Designing a minibinder against an Actinomadura monooxygenase

The surface covered by the binder on this target, an antibiotic biosynthesis monooxygenase from Actinomadura, is built mostly from helices, with adjoining strands and loops. It mixes charged, polar and hydrophobic side chains.

Target sequence: MALPEPPYIAVYITSILSDDLDGYDELNDQMVKLSEEQPGYLGRESLPGEGNEERVVIYWRDLESLKGWRLHPEHQVAMRAGRERYYTSYDIRVTRVEREYGFRRDPAG

Starting minibinder, 73 residues: QDDAEDQGNALAGAPPDDLDFNDPAIRAARARIRARLRAANNPEGRRRELLAARRRLRLRLRRRLRRRLRRRQ

In silico complex, binder last:
């Protein structure tokens, strides 16, 4: 995944699923696809989770783009369903990536 | 090929405290969501439904494994 030069927004989400997941995967898939169409969407990465824990990092160009997504009418409907039905808890951290550092050892081959 | 992409968490977030389902924009949004669900009731949509079912099973197995690890301690 190729991200632009910093700064950009990284939204860290950890949620705990409820026991009632009827319709969840279908609604979630719609929202994932819709988010990919939004101005300022940069990408997402799944992180390992334990049990019914789900973890993701979603990248946005700036806070204005993220705000546009949060205010999207379909997203609002879906977030209500998540809050009322599909999640027992979630933790969301909105962060700004200031600098990016990396190293890659050249593999033999 | 099995795609290990985790598609979860798209519903996480704080909706407005007073989300108004009588608002024309909100009603239109619900209608669009439902229309996509009806469109997915073709062969392609059935395939997505099967993948979703696999995900639900995977989550249930993770939960069961977590319980076993806790009992082991």
């Amino acid at each position: 995944m190729a991200l632009p030069e910093p700064p950009y927004i990284a939204v860290y989400i950890t949620s705990i699923l409820s026991d009632d997941l009827d319709g969840y995967d279908e609604l979630n898939d719609q929202m994932v696809k819709l988010s990919e169409e939004q101005p300022g969407y940069l990408g997402r990465e799944s992180l390992p989770g334990e049990g019914n824990e789900e973890r993701v990092v979603i990248y946005w160009r700036d806070l204005e783009s993220l705000k546009g997504w949060r205010l999207h009418p379909e997203h609002q409907v879906a977030m209500r369903a998540g809050r009322e039905r599909y999640y027992t808890s979630y933790d969301i951290r909105v962060t700004r990536v200031e600098r990016e550092y990396g190293f890659r050892r050249d593999p033999a081959g | 090929q099995d795609d290990a992409e985790d598609q979860g968490n798209a519903l996480a977030g704080a909706p407005p405290d007073d989300l108004d389902f009588n608002d024309p924009a909100i009603r239109a949004a619900r209608a669009r969501i439902r229309a996509r669900l009806r469109a997915a009731n073709n062969p392609e949509g059935r395939r997505r439904e099967l993948l979703a079912a696999r995900r639900r099973l995977r989550l249930r197995l993770r939960r069961r494994l977590r319980r076993r690890l806790r009992r082991r301690q």

The structures here are computed rather than measured, so every effect on binding is a prediction too. Each mutant carries edits to the parent sequence, meaning the best binder so far. The starting design has no reliably modeled position on the target.

1. What does E49F/R68L do? Result: Predicted affinity increases greatly, and this mutant becomes the parent sequence. In the binder's second helix, F49 rests against target D25, E26 and D29, while L68 finds no consistent partner. Removing a negative charge beside that acidic patch plausibly helps, although neither edit is tested alone.

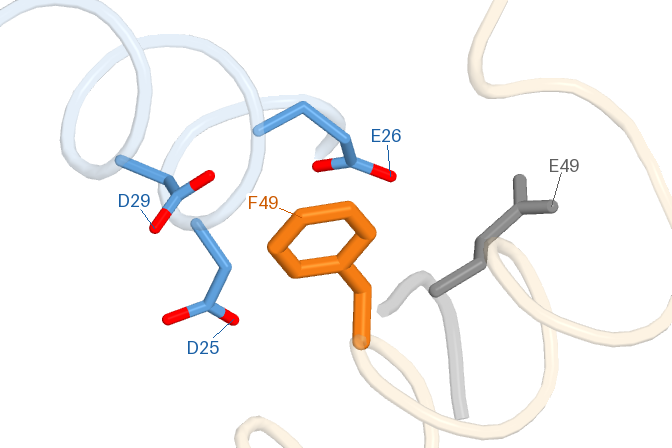
E49F is shown with the old side chain in gray, the new one in orange, and target D25, E26 and D29 in blue. Throughout, dashed lines are the polar contacts of just the one model drawn; the discussion ignores those that don't recur across predictions.

2. How does A40Q/R60F fare? Result: The pair is predicted to be severely damaging and is dropped. In the parent, A40 of the first helix has no regular contact, whereas R60 of the second forms a salt bridge with target D19 and lies against target N52. The mutant cannot be placed with confidence, so its contacts cannot show which edit is responsible.

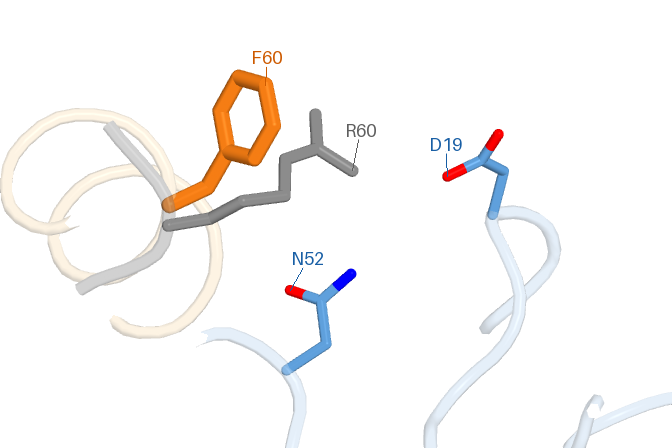
R60F appears near target D19 and N52, with the mutant superimposed on the parent's pose.

3. What about A40Q alone? Result: The predicted effect is strongly negative, and the parent stays. Q40 only grazes target E26 and Q30, but binder R48 loses its salt bridge to target D29, and binder F49 also leaves that aspartate. The cost may lie in these indirect changes.

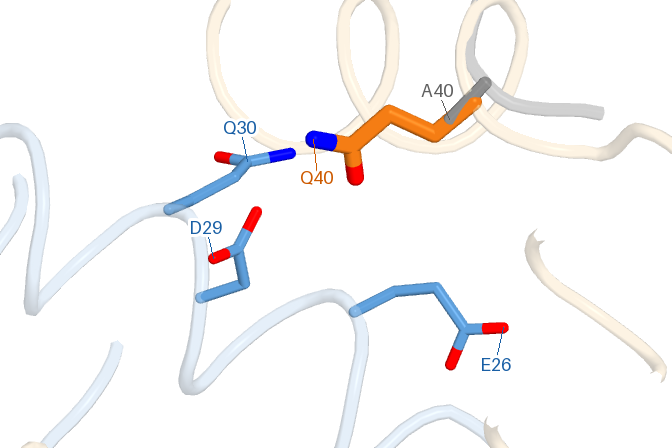
A40Q is shown with target E26, D29 and Q30.

4. What follows from D6L/A40Q? Result: The combination is computed to be favorable, and both edits are kept. In the binder's loop, D6 only brushes target S46, whereas L6 lies against target D29. Q40 remains marginal, while binder N9 and R60 gain hydrogen bonds to target N28 and N52, respectively. Comparison with mutant 3 credits D6L in this background, perhaps because it resettles the loop.

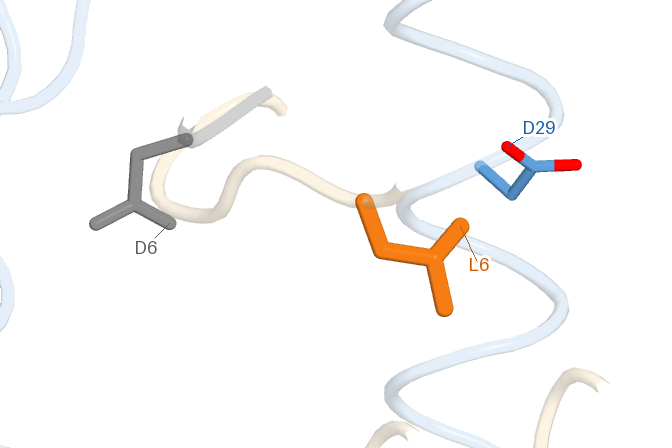
D6L appears beside target D29, with the old binder superimposed on the new pose.

5. How does L19W/I33N affect binding? Result: Predicted affinity decreases sharply, so neither edit is kept. The parent's loop residue L19 lies on target Q76 and R80, and I33, in the first helix, nestles among target L27, M31, E74 and V77. The mutant has no dependable placement. Polar asparagine probably suits that largely hydrophobic patch poorly, but the bulky tryptophan may also contribute.

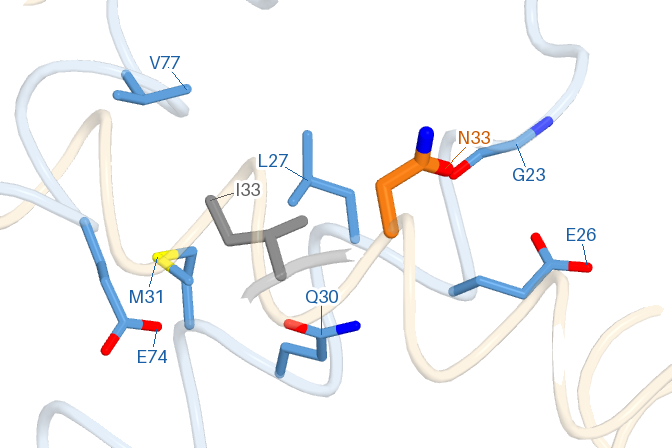
I33N is overlaid on the parent's pose near target L27, Q30, M31, E74 and V77.

6. What is the effect of A10R/A52Y? Result: It is computed to be highly unfavorable, leaving the parent unchanged. Loop residue R10 keeps alanine's backbone hydrogen bonds to target N28 and H75 but brings a positive charge close to target R44. Y52, in the second helix, meets target D29. Despite new polar contacts elsewhere, binder L6, L11 and A12 each lose packing. Repulsion or crowding could be responsible, and the edits are not separated.

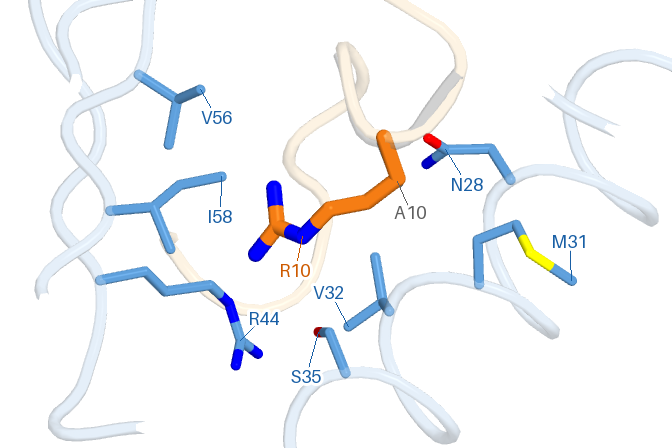
A10R is shown among target N28, M31, V32, R44 and I58.

7. What happens with L19Y/R48A? Result: The predicted effect is negative, and the pair is discarded. Y19 retains leucine's contacts with target Q76 and R80. Shortening binder R48 removes its salt bridge to target D29, along with a close approach to the like-charged target K33. Either the lost bridge or the larger ring at position 19 might explain the decline.

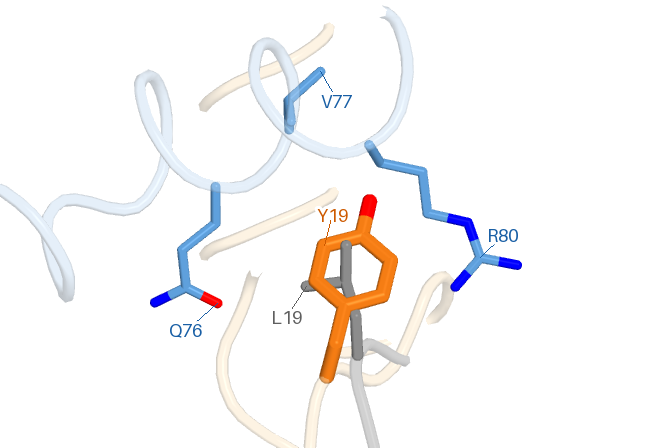
L19Y appears with target Q76, V77 and R80.

8. How does A12L/F21R compare with the parent? Result: It is predicted to be very damaging and is set aside. In the parent's loop, A12 fits against target I13, Y87 and Y90, and F21 against target V77 and R80. No trustworthy arrangement emerges for the mutant. Leucine may overfill alanine's space, or arginine may be repelled by target R80.

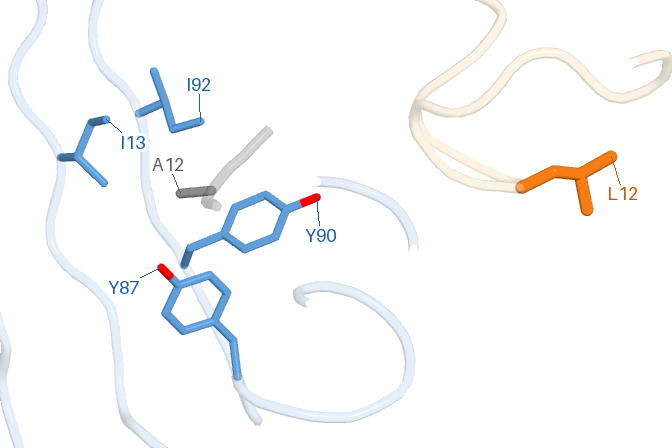
A12L is overlaid on the parent's pose beside target I13, Y87, Y90 and I92.

9. What does F49S do? Result: Predicted affinity decreases, so F49 stays. Serine makes a hydrogen bond to target E26 but gives up the ring's packing across target D25, E26 and D29. Broad contact seems more valuable here than an exposed hydrogen bond, since even acidic residues offer carbon atoms to lean on.

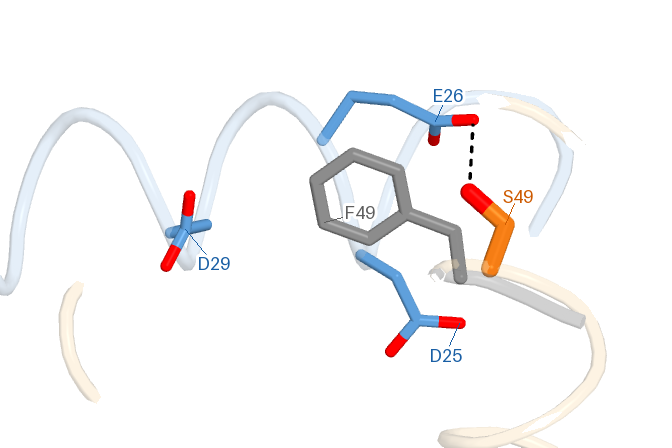
F49S is shown against target D25, E26 and D29.

10. What comes of A14P? Result: The edit is predicted to be advantageous and joins the parent sequence. Both residues only skim the target, near its M79 and Y90. Elsewhere, binder Q40 gains hydrogen bonds to target Q30 and the backbone of target E26, while binder L6 leaves target D29 and binder A10 loses its bond to target H75. The contacts give no clear explanation, though proline may stiffen the loop in a useful shape.

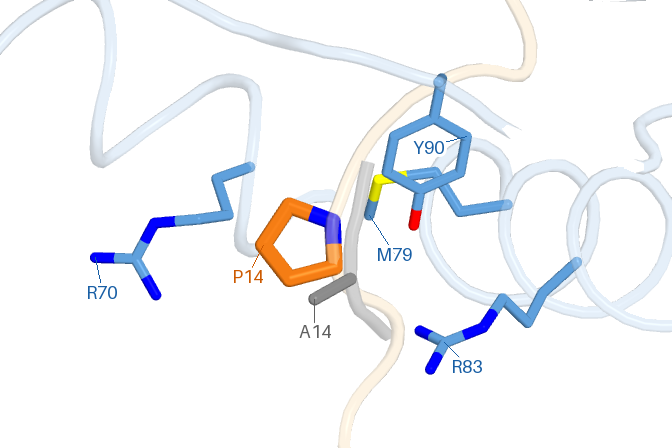
A14P appears with target R70, M79, R83 and Y90.

11. How does A12L/F21V/L37P/R56N fare? Result: The predicted effect is strongly negative, and no edit is retained. The mutant lacks a convincing position on the target. In the parent, L37 touches target E26, R56 forms a salt bridge with target D25, and F21 makes only faint contact. Proline could disrupt the first helix, asparagine removes a charge, and L12 could crowd target I13, Y87 and Y90, but their shares are unknown.

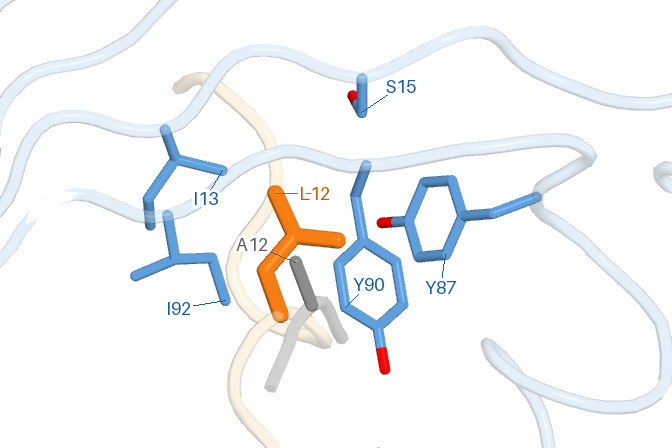
A12L is shown with target I13, S15, Y87, Y90 and I92.

12. What is the effect of N9G/A52K/R60F/L61R? Result: Predicted affinity increases, and all four edits are carried forward. G9 keeps a backbone hydrogen bond to target Y24 but sheds asparagine's contacts with target I13, S15, N28, E54 and V56. K52 replaces a barely engaged alanine and forms a salt bridge with target D29. F60 trades a hydrogen bond to target N52 for packing across target L17, G51, N52 and E53. Position 61 has no lasting contact before or after. The gains along the second helix may outweigh the loop's losses, though no edit is isolated.

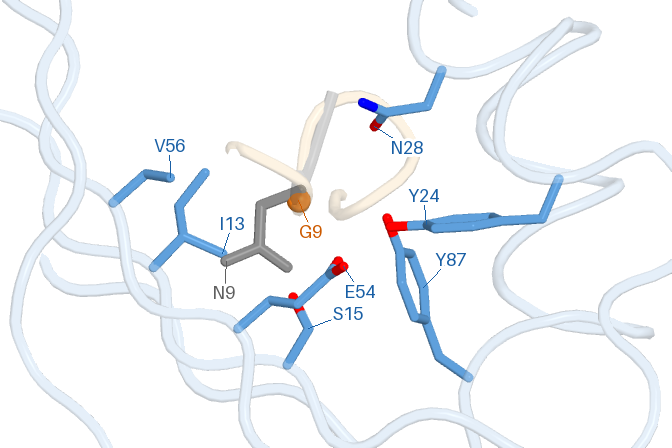
N9G appears among target I13, S15, Y24, N28, E54 and V56.

13. What happens with A25K? Result: It is predicted to be tolerated, with essentially no change, and the parent is retained. Alanine and lysine alike only graze target P73, suggesting that this position in the first helix contributes little.

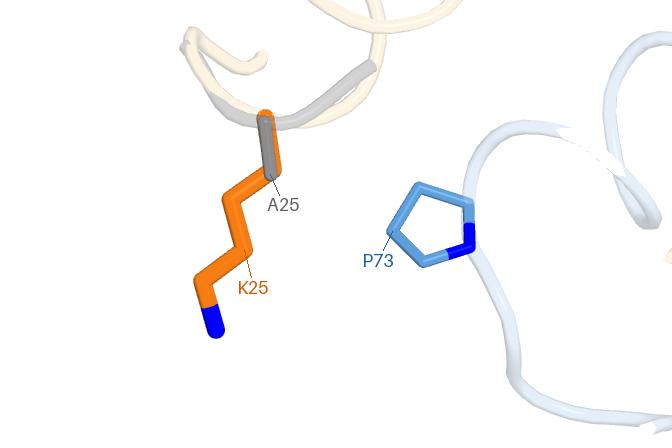
A25K is shown beside target P73.

14. How does G9S/A10S/L19P/F49R affect binding? Result: The set is computed to be strongly unfavorable and is not adopted. S9 adds hydrogen bonds to target S15 and E54, while S10 swaps packing on target M31 for a hydrogen bond to target R44. P19 loses target R80 and scarcely reaches target Q76. R49 forms a salt bridge with target E26 but no longer covers target D25 and D29. The new polar contacts apparently fail to repay the lost packing, though no single edit can be blamed.

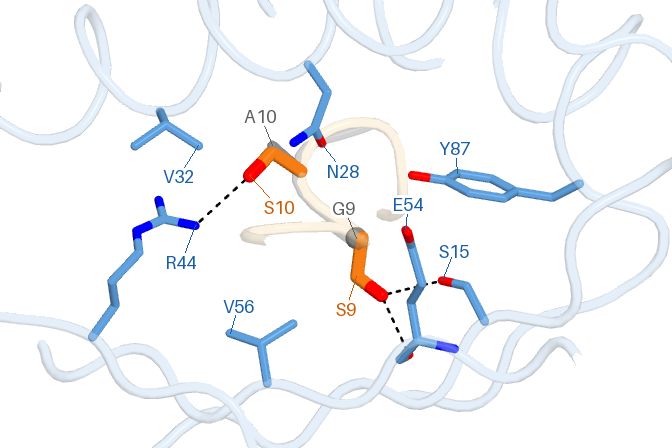
G9S and A10S appear with target S15, N28, V32, R44, E54 and V56.

15. What does R30I/R48Y do? Result: Predicted affinity is about level, so the parent stays. I30 rests on target V77 just as arginine does, suggesting that this contact needs no charge. R48 has no regular partner in this parent, and Y48 merely brushes target D29.

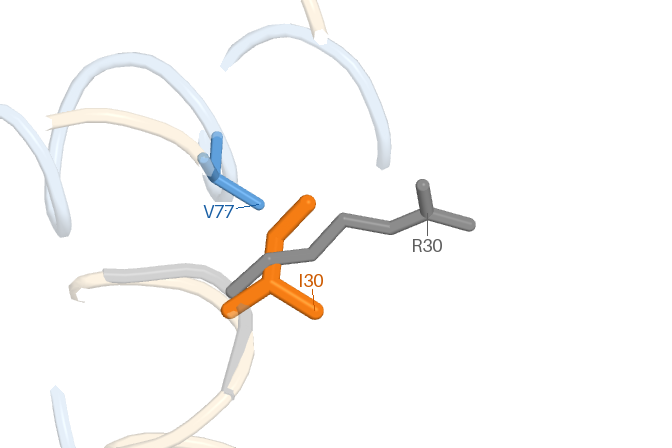
R30I is shown next to target V77.

16. What about L19W alone? Result: It is predicted to be highly damaging, and leucine is kept. Tryptophan still lies on target Q76 and R80, but binder P15 loses its packing on target M79 and R83, and binder G8 loses its backbone hydrogen bond to target R44. The large ring probably displaces the loop, a reading consistent with the earlier mutants carrying an aromatic residue here.

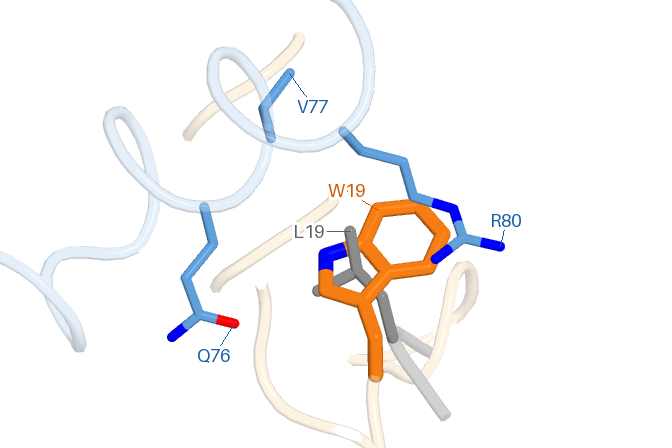
L19W appears with target Q76, V77 and R80.

The best design overall is mutant 12, which carries D6L/N9G/A14P/A40Q/E49F/A52K/R60F/L61R/R68L relative to the start. It is predicted to bind far better than the starting design, with a confidently modeled interface.

Final sequence: QDDAELQGGALAGPPPDDLDFNDPAIRAARARIRARLRAQNNPEGRRRFLLKARRRLRLFRRRRLRRLLRRRQ

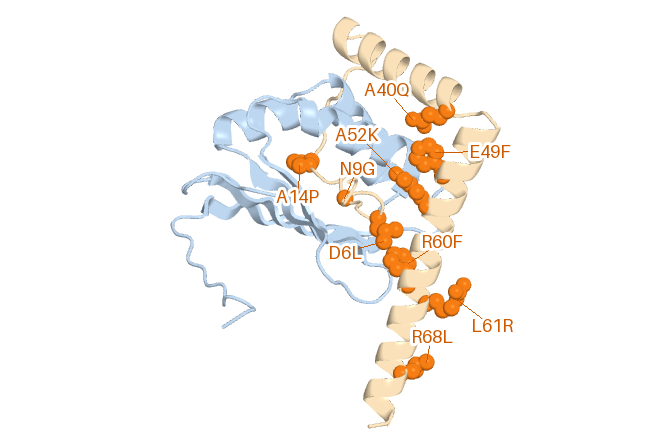
The final complex shows the target in pale blue, the binder in pale orange, and side chains that differ from the start as orange spheres.

What does this target want from a binder? The predictions favor a closely fitting loop whose backbone forms hydrogen bonds with target Y24, N28, R44, Y87 and Y90. Binder L11, never edited, sits among target Y24, L27, M31, Y86 and Y87, flanked by small alanines at 10 and 12. Proline is favored at 14 and leucine at 19.

In the binder's first helix, the favored design places hydrophobic I33 against target L27, M31 and V77, with binder R32 and R36 pairing with target E74. Its second helix offers aromatic faces at 49 and 60, plus positive charges at 52, 56 and 70 for target D29, D25 and E50, respectively. Binder positions 25 and 30 appear more permissive.

The predictions argue against tryptophan at 19 and serine at 49. Less directly, from combined edits, they discourage bulk at 10 or 12, a polar residue at 33 and proline within the first helix. Context matters as well: A40Q and R60F each appear in mutants with both higher and lower predicted affinity.